# Minibinder design against a ZP domain-containing protein from Pleistophoridae

The target was a ZP domain-containing protein from Pleistophoridae, and the sequence used may represent just one of its domains.

Target sequence: MQGFFNVCSLLSKRLNILRKYTTTLSITPTQVYTSRFFLELPAFTNHSFSINSTALCQIAQCSFTYQLTADTLELVGNSGSCTLKQKIMVGEVDQNDLYVDEPLISFECPVEFVKFVIKLEGRSTMEMRVSDDGTVQCGVHEVINYNFTFKACKVRISNVESIDVKVRVGDLLFMEDLLDNMMVFCVFEDFLLVYCYDQGSTLAVRVNILV

Starting minibinder, 77 residues: MSEENLRFAEGNVDNPSPFTFYAIRKFAELWARSDRAEEEDDEEEKERVEEELRELRRMYREFKRLYEEYLRRKARR

The site combined strand residues of the target, including Phe38, Glu40, Arg156, Tyr195 and Tyr197, with a loop running from Gln95 to Glu102. The binder faced it with its second and third helices.

All structures, and all verdicts on whether binding rose, fell or held, were computed rather than measured. Each step applied one or more swaps to the baseline, the best design up to that point.

## Step 1: p.Ala28Arg

The swap p.Ala28Arg was predicted to be neutral. Binder Ala28, in helix 2, lay against target Tyr197, and the much longer arginine did the same without forming a salt bridge. New contacts from binder Phe21 to target Ala204 and binder Ile24 to target Tyr197 brought no net benefit. The baseline stayed unchanged.

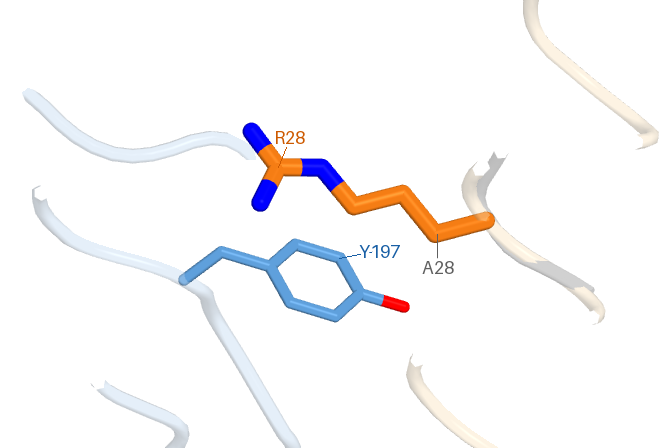
Close-up of p.Ala28Arg beside target Tyr197, with the old side chain in gray, the new one in orange and target residues in blue. Here and below, any dashes link polar atoms that lie close in one sampled model; the text follows the consensus of the predictions, so the two can differ.

## Step 2: p.Phe21Met

With p.Phe21Met, predicted affinity was far lower. Binder Phe21, in helix 2, had nestled among target Phe38, Leu39, Glu40, Leu98 and Thr202, whereas the variant could not be placed reliably on the target. Methionine is hydrophobic but slim and flexible, so it probably could not replace the broad, rigid ring. The swap was dropped.

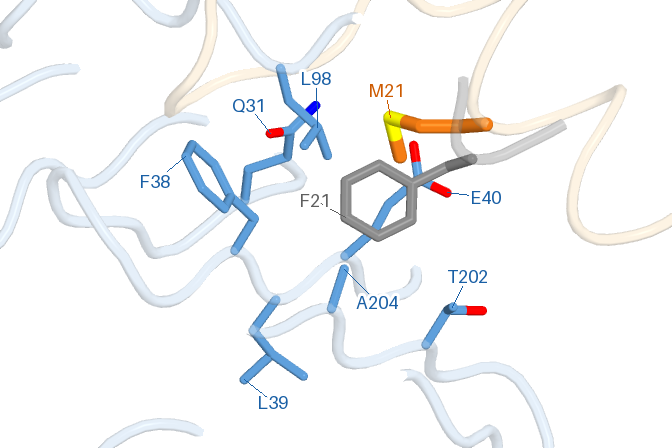
The p.Phe21Met variant laid onto the baseline pose, near target Phe38, Leu39, Glu40, Leu98 and Thr202.

## Step 3: p.Phe21Leu + p.Arg25Val + p.Ala28Glu + p.Arg57Glu

The combination p.Phe21Leu + p.Arg25Val + p.Ala28Glu + p.Arg57Glu was expected to be a much weaker binder. No convincing complex emerged. The swaps removed the binder's Phe21 ring, shortened Arg25, which had only grazed target Thr202, and put an acid where Ala28 had met target Tyr197. In helix 3, they also reversed the charge of Arg57, the salt-bridge partner of target Glu102. Blame could not be assigned to any one swap, and none was kept.

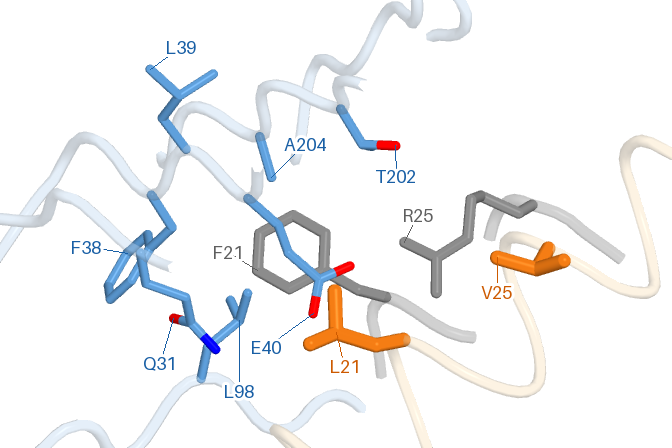
The p.Phe21Leu and p.Arg25Val swaps laid onto the baseline pose, with target Phe38, Glu40, Leu98 and Thr202.

## Step 4: p.Phe21Leu + p.Arg57Glu

The pair p.Phe21Leu + p.Arg57Glu was predicted to be strongly deleterious. The binding pose was again uncertain, so these two swaps were enough to lose it without those at binder positions 25 and 28. Leucine offered less surface to the patch around target Phe38, and the binder's new Glu57 may have repelled target Glu102. Their separate effects were unresolved, and the baseline stood.

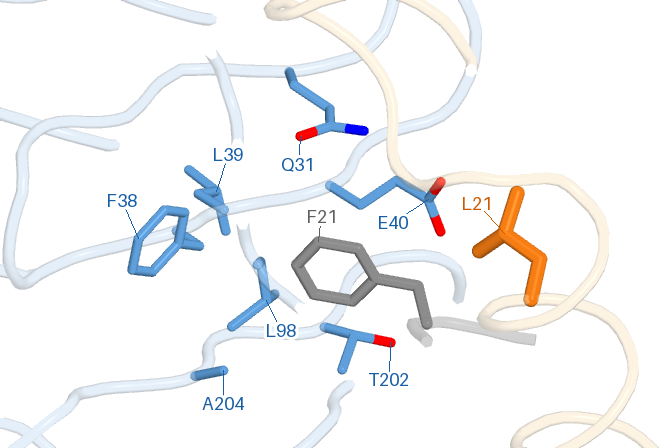
The p.Phe21Leu swap laid onto the baseline pose, among target Phe38, Leu39, Glu40 and Leu98.

## Step 5: p.Thr20Ser

After p.Thr20Ser, predicted affinity was essentially unchanged. Binder Thr20, in helix 2, rested on target Leu98 and hydrogen-bonded to its backbone. Serine preserved both interactions, suggesting that threonine's methyl group was dispensable while the hydroxyl remained. Binder Arg25 also settled against target Thr202. The baseline retained threonine.

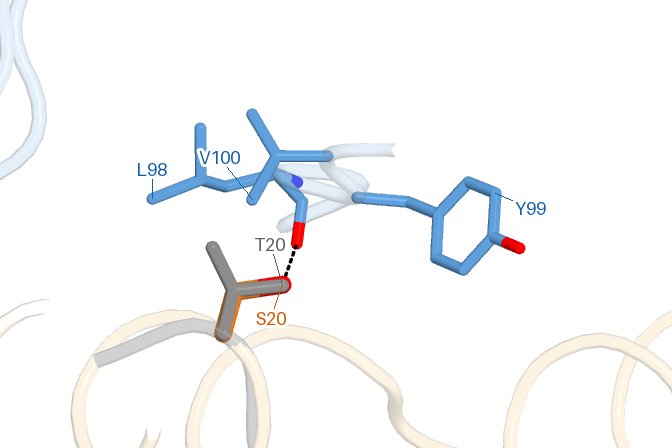
Close-up of p.Thr20Ser beside target Leu98, Tyr99 and Val100.

## Step 6: p.Pro16Gln + p.Phe21Tyr

The variant p.Pro16Gln + p.Phe21Tyr was far less likely to bind, by the model. Binder Pro16 had leaned on target Tyr99 and binder Phe21 had covered the patch around target Phe38, but the variant had no dependable pose. Tyrosine's added hydroxyl may have been hard to accommodate, or the loss of proline's compact ring may have mattered. Both swaps were discarded.

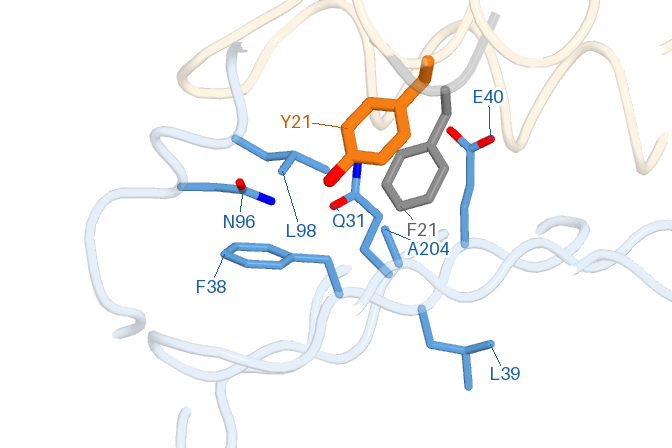
The p.Phe21Tyr swap laid onto the baseline pose, near target Gln31, Phe38, Glu40, Asn96 and Leu98.

## Step 7: p.Thr20Asp + p.Asp35Tyr

For p.Thr20Asp + p.Asp35Tyr, predicted affinity fell steeply. The model found no trustworthy placement. Aspartate replaced the binder hydroxyl that had bonded to the backbone of target Leu98, bringing a charge next to a hydrophobic side chain. Further along helix 2, tyrosine could not reproduce the salt bridges from binder Asp35 to target Lys154 and Arg156. Either change could have been costly, and neither was kept.

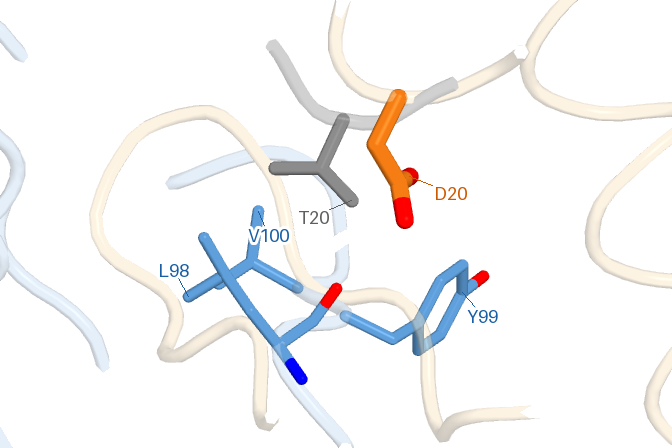
The p.Thr20Asp swap laid onto the baseline pose, beside target Leu98, Tyr99 and Val100.

## Step 8: p.Phe21Met + p.Lys64Ala

Combining p.Phe21Met + p.Lys64Ala gave what was expected to be a far weaker binder. Its position on the target was unresolved. Binder Lys64, in helix 3, had lain against target Tyr99 and paired with target Asp101, a charge interaction unavailable to alanine. Because p.Phe21Met alone had already lost the pose, this step revealed little about Lys64. The baseline was retained.

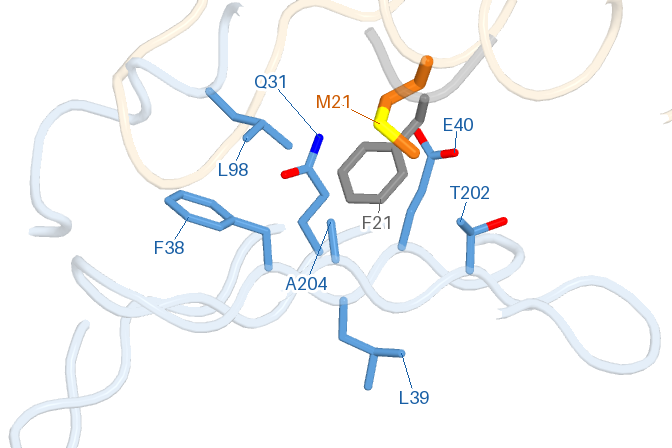
The p.Phe21Met swap laid onto the baseline pose, among target Phe38, Glu40, Leu98 and Thr202.

## Step 9: p.Pro18Ser

The swap p.Pro18Ser was predicted to be beneficial. Binder Pro18 had only brushed target Gln31 and Glu40, and serine merely brushed Gln31. However, the neighbouring binder Ser17 gained a backbone-to-backbone hydrogen bond with target Leu98. Removing proline's constraint may have let this part of helix 2 fit the target loop more closely. The variant became the baseline.

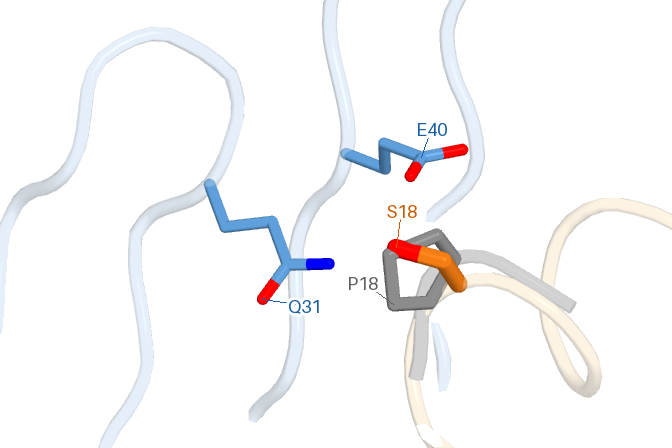
Close-up of p.Pro18Ser near target Gln31 and Glu40.

## Step 10: p.Phe21Leu

With p.Phe21Leu alone, predicted affinity was lower. The binder's leucine still reached target Phe38, Glu40 and Leu98, but missed Leu39 and Thr202. Binder Arg25 also lost a salt bridge with target Glu40, and binder Trp31 lost contact with target Val184. The smaller side chain apparently filled the patch incompletely and loosened the helix further along. Phenylalanine stayed.

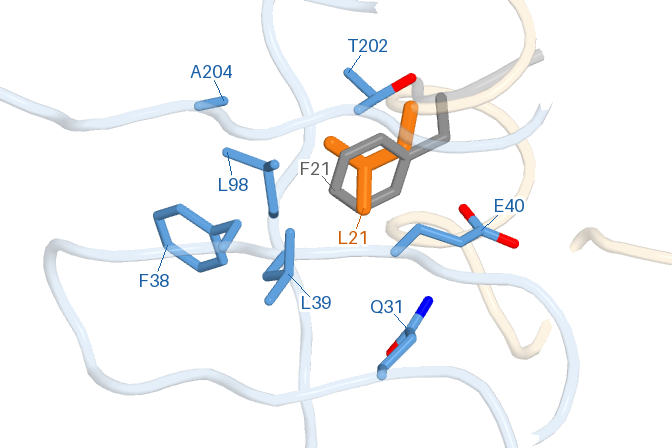
Close-up of p.Phe21Leu among target Phe38, Leu39, Glu40, Leu98 and Thr202.

## Step 11: p.Ala28Phe

The p.Ala28Phe variant was about as likely to bind as the baseline, by the model. Binder Ala28 had no consistent contact in this baseline, whereas phenylalanine spread over target Met182, Val184, Tyr195, Cys196 and Tyr197. Meanwhile, binder Pro16 lost contact with target Asp97, and binder Ser17 lost its hydrogen bond to target Asn96. Gains on the strands may have been offset at the loop. The swap was not adopted.

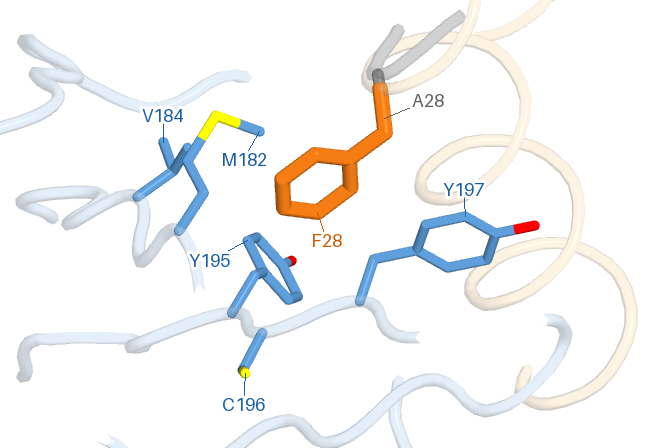
Close-up of p.Ala28Phe against target Met182, Val184, Tyr195, Cys196 and Tyr197.

## Step 12: p.Ser18Val + p.Ile24Leu + p.Lys26Arg + p.Tyr67Arg

The set p.Ser18Val + p.Ile24Leu + p.Lys26Arg + p.Tyr67Arg was expected to be a stronger binder. Binder Ile24 had touched target Tyr195 and Thr202, while leucine met Tyr195 and Leu193, a more hydrophobic pairing. Binder Val18 skimmed target Gln31 and Glu40, and position 26 remained without a stable partner. Binder Arg67 gave up tyrosine's packing on target Tyr99 and only grazed Asp97.

Elsewhere, binder Thr20 reached target Tyr99, binder Phe21 reached target Gln31, and binder Glu29 hydrogen-bonded to target Tyr197. Helix 2 seemed better seated, although no single swap could be credited. All four entered the baseline.

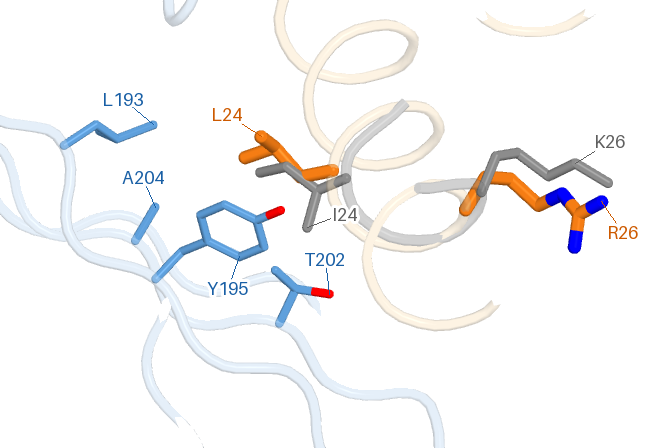
Close-up of p.Ile24Leu and p.Lys26Arg, with target Leu193, Tyr195, Thr202 and Ala204.

## Step 13: p.Glu29Gln + p.Tyr60Val

Predicted affinity for p.Glu29Gln + p.Tyr60Val was higher. Binder Gln29 kept glutamate's hydrogen bond and packing with target Tyr197, so that contact did not need a charge. In helix 3, binder Tyr60 had lain on target Val100 and Asp101 and bonded to the Val100 backbone, whereas valine scarcely reached Asp101 and Glu102.

The contacts at the swapped positions did not explain the gain. New packing of binder Phe27 on target Ile157 and binder Ala28 on target Tyr197 may have contributed. Both swaps were carried forward.

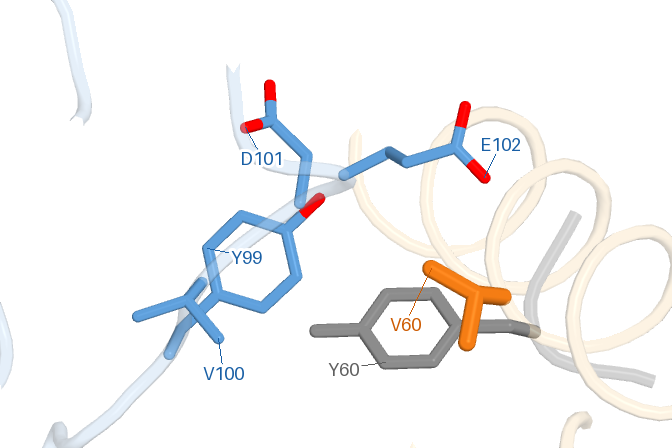
Close-up of p.Tyr60Val beside target Tyr99, Val100, Asp101 and Glu102.

## Step 14: p.Leu24Phe + p.Arg25Lys + p.Phe27Met + p.Ala28Ile

Together, p.Leu24Phe + p.Arg25Lys + p.Phe27Met + p.Ala28Ile were predicted to be severely deleterious. Binder Phe24 stayed on target Tyr195 and reached Val184 and Thr202, but lost leucine's contact with Leu193 and the backbone hydrogen bond to Tyr195. Binder Lys25 preserved arginine's salt bridge with target Glu40. Binder Met27 largely let go of target Ile157, and binder Ile28 met target Met182 instead of Tyr197.

Binder Gln29 also parted from target Tyr197, as did binder Phe21 from target Gln31. The combined changes in shape may have displaced helix 2. None was retained.

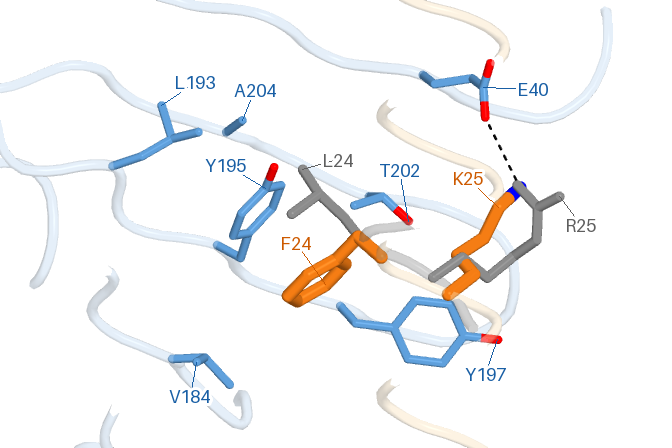
Close-up of p.Leu24Phe and p.Arg25Lys, with target Glu40, Val184, Leu193, Tyr195, Tyr197 and Thr202.

## Step 15: p.Phe21Leu + p.Gln29Tyr

The variant p.Phe21Leu + p.Gln29Tyr was less likely to bind, by the model. Binder Leu21 kept target Glu40, Leu98 and Thr202 but lost Gln31, Phe38 and Leu39. Binder Tyr29 lay on target Tyr197 without glutamine's hydrogen bond, and binder Phe27 left target Ile157. New hydrogen bonds from binder Arg25 to target Thr202 and from the binder Ala28 backbone to target Tyr197 did not compensate. The result resembled that of p.Phe21Leu alone, leaving the effect of Tyr29 unclear. The baseline held.

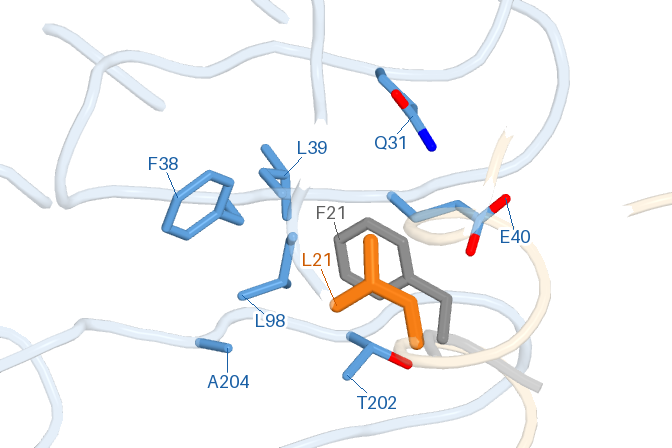
Close-up of p.Phe21Leu near target Gln31, Phe38, Leu39, Glu40, Leu98 and Thr202.

## The final design

The best design came from step 13 and differed from the start by p.Pro18Val + p.Ile24Leu + p.Lys26Arg + p.Glu29Gln + p.Tyr60Val + p.Tyr67Arg. Its predicted affinity was far higher than the start's, and its interface was modelled with confidence.

Final sequence: MSEENLRFAEGNVDNPSVFTFYALRRFAQLWARSDRAEEEDDEEEKERVEEELRELRRMVREFKRLREEYLRRKARR

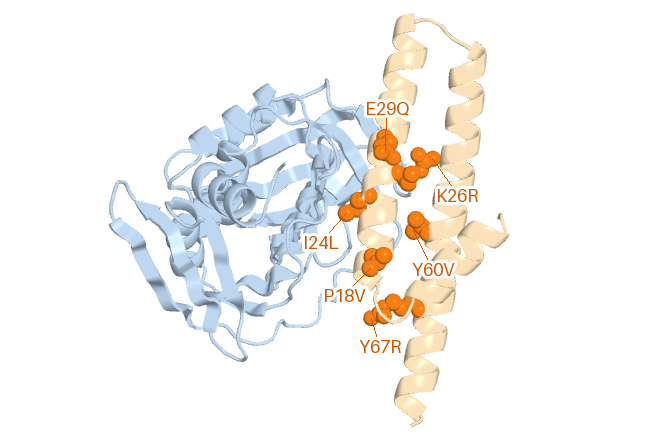
The whole final complex, with the target in pale blue, the binder in pale orange and side chains that differ from the start as orange spheres.

## What this target wants from a binder

The predictions most clearly favored phenylalanine at binder position 21, set among target Phe38, Leu39, Glu40 and Leu98. They also favored a binder that held the target's Leu98 backbone through Ser17 and a small hydroxyl side chain at position 20, with no proline at 18. Against the target strands, the best design placed Leu24 on Leu193 and Tyr195, aromatic Phe27 and Trp31 on Ile157, and a hydrogen-bonding Gln29 on Tyr197.

Charge pairs completed the modelled interface: binder Arg25 with target Glu40, binder Asp35 with target Lys154 and Arg156, binder Arg57 and Arg61 with target Glu102, and binder Lys64 with target Asp101. Binder Pro16 and Phe63 lay against target Tyr99. None of these binder residues was swapped alone, so their individual worth remained uncertain.

The predictions argued against methionine or leucine at binder position 21. Less conclusively, since these came only in combinations, they discouraged tyrosine at 21, acids at 20 or 57, losing the acid at 35, and reshaping positions 24 to 28 with several swaps at once. Added bulk at binder position 28 alone brought no predicted benefit, and the tyrosines at 60 and 67 were dispensable in the combinations tried.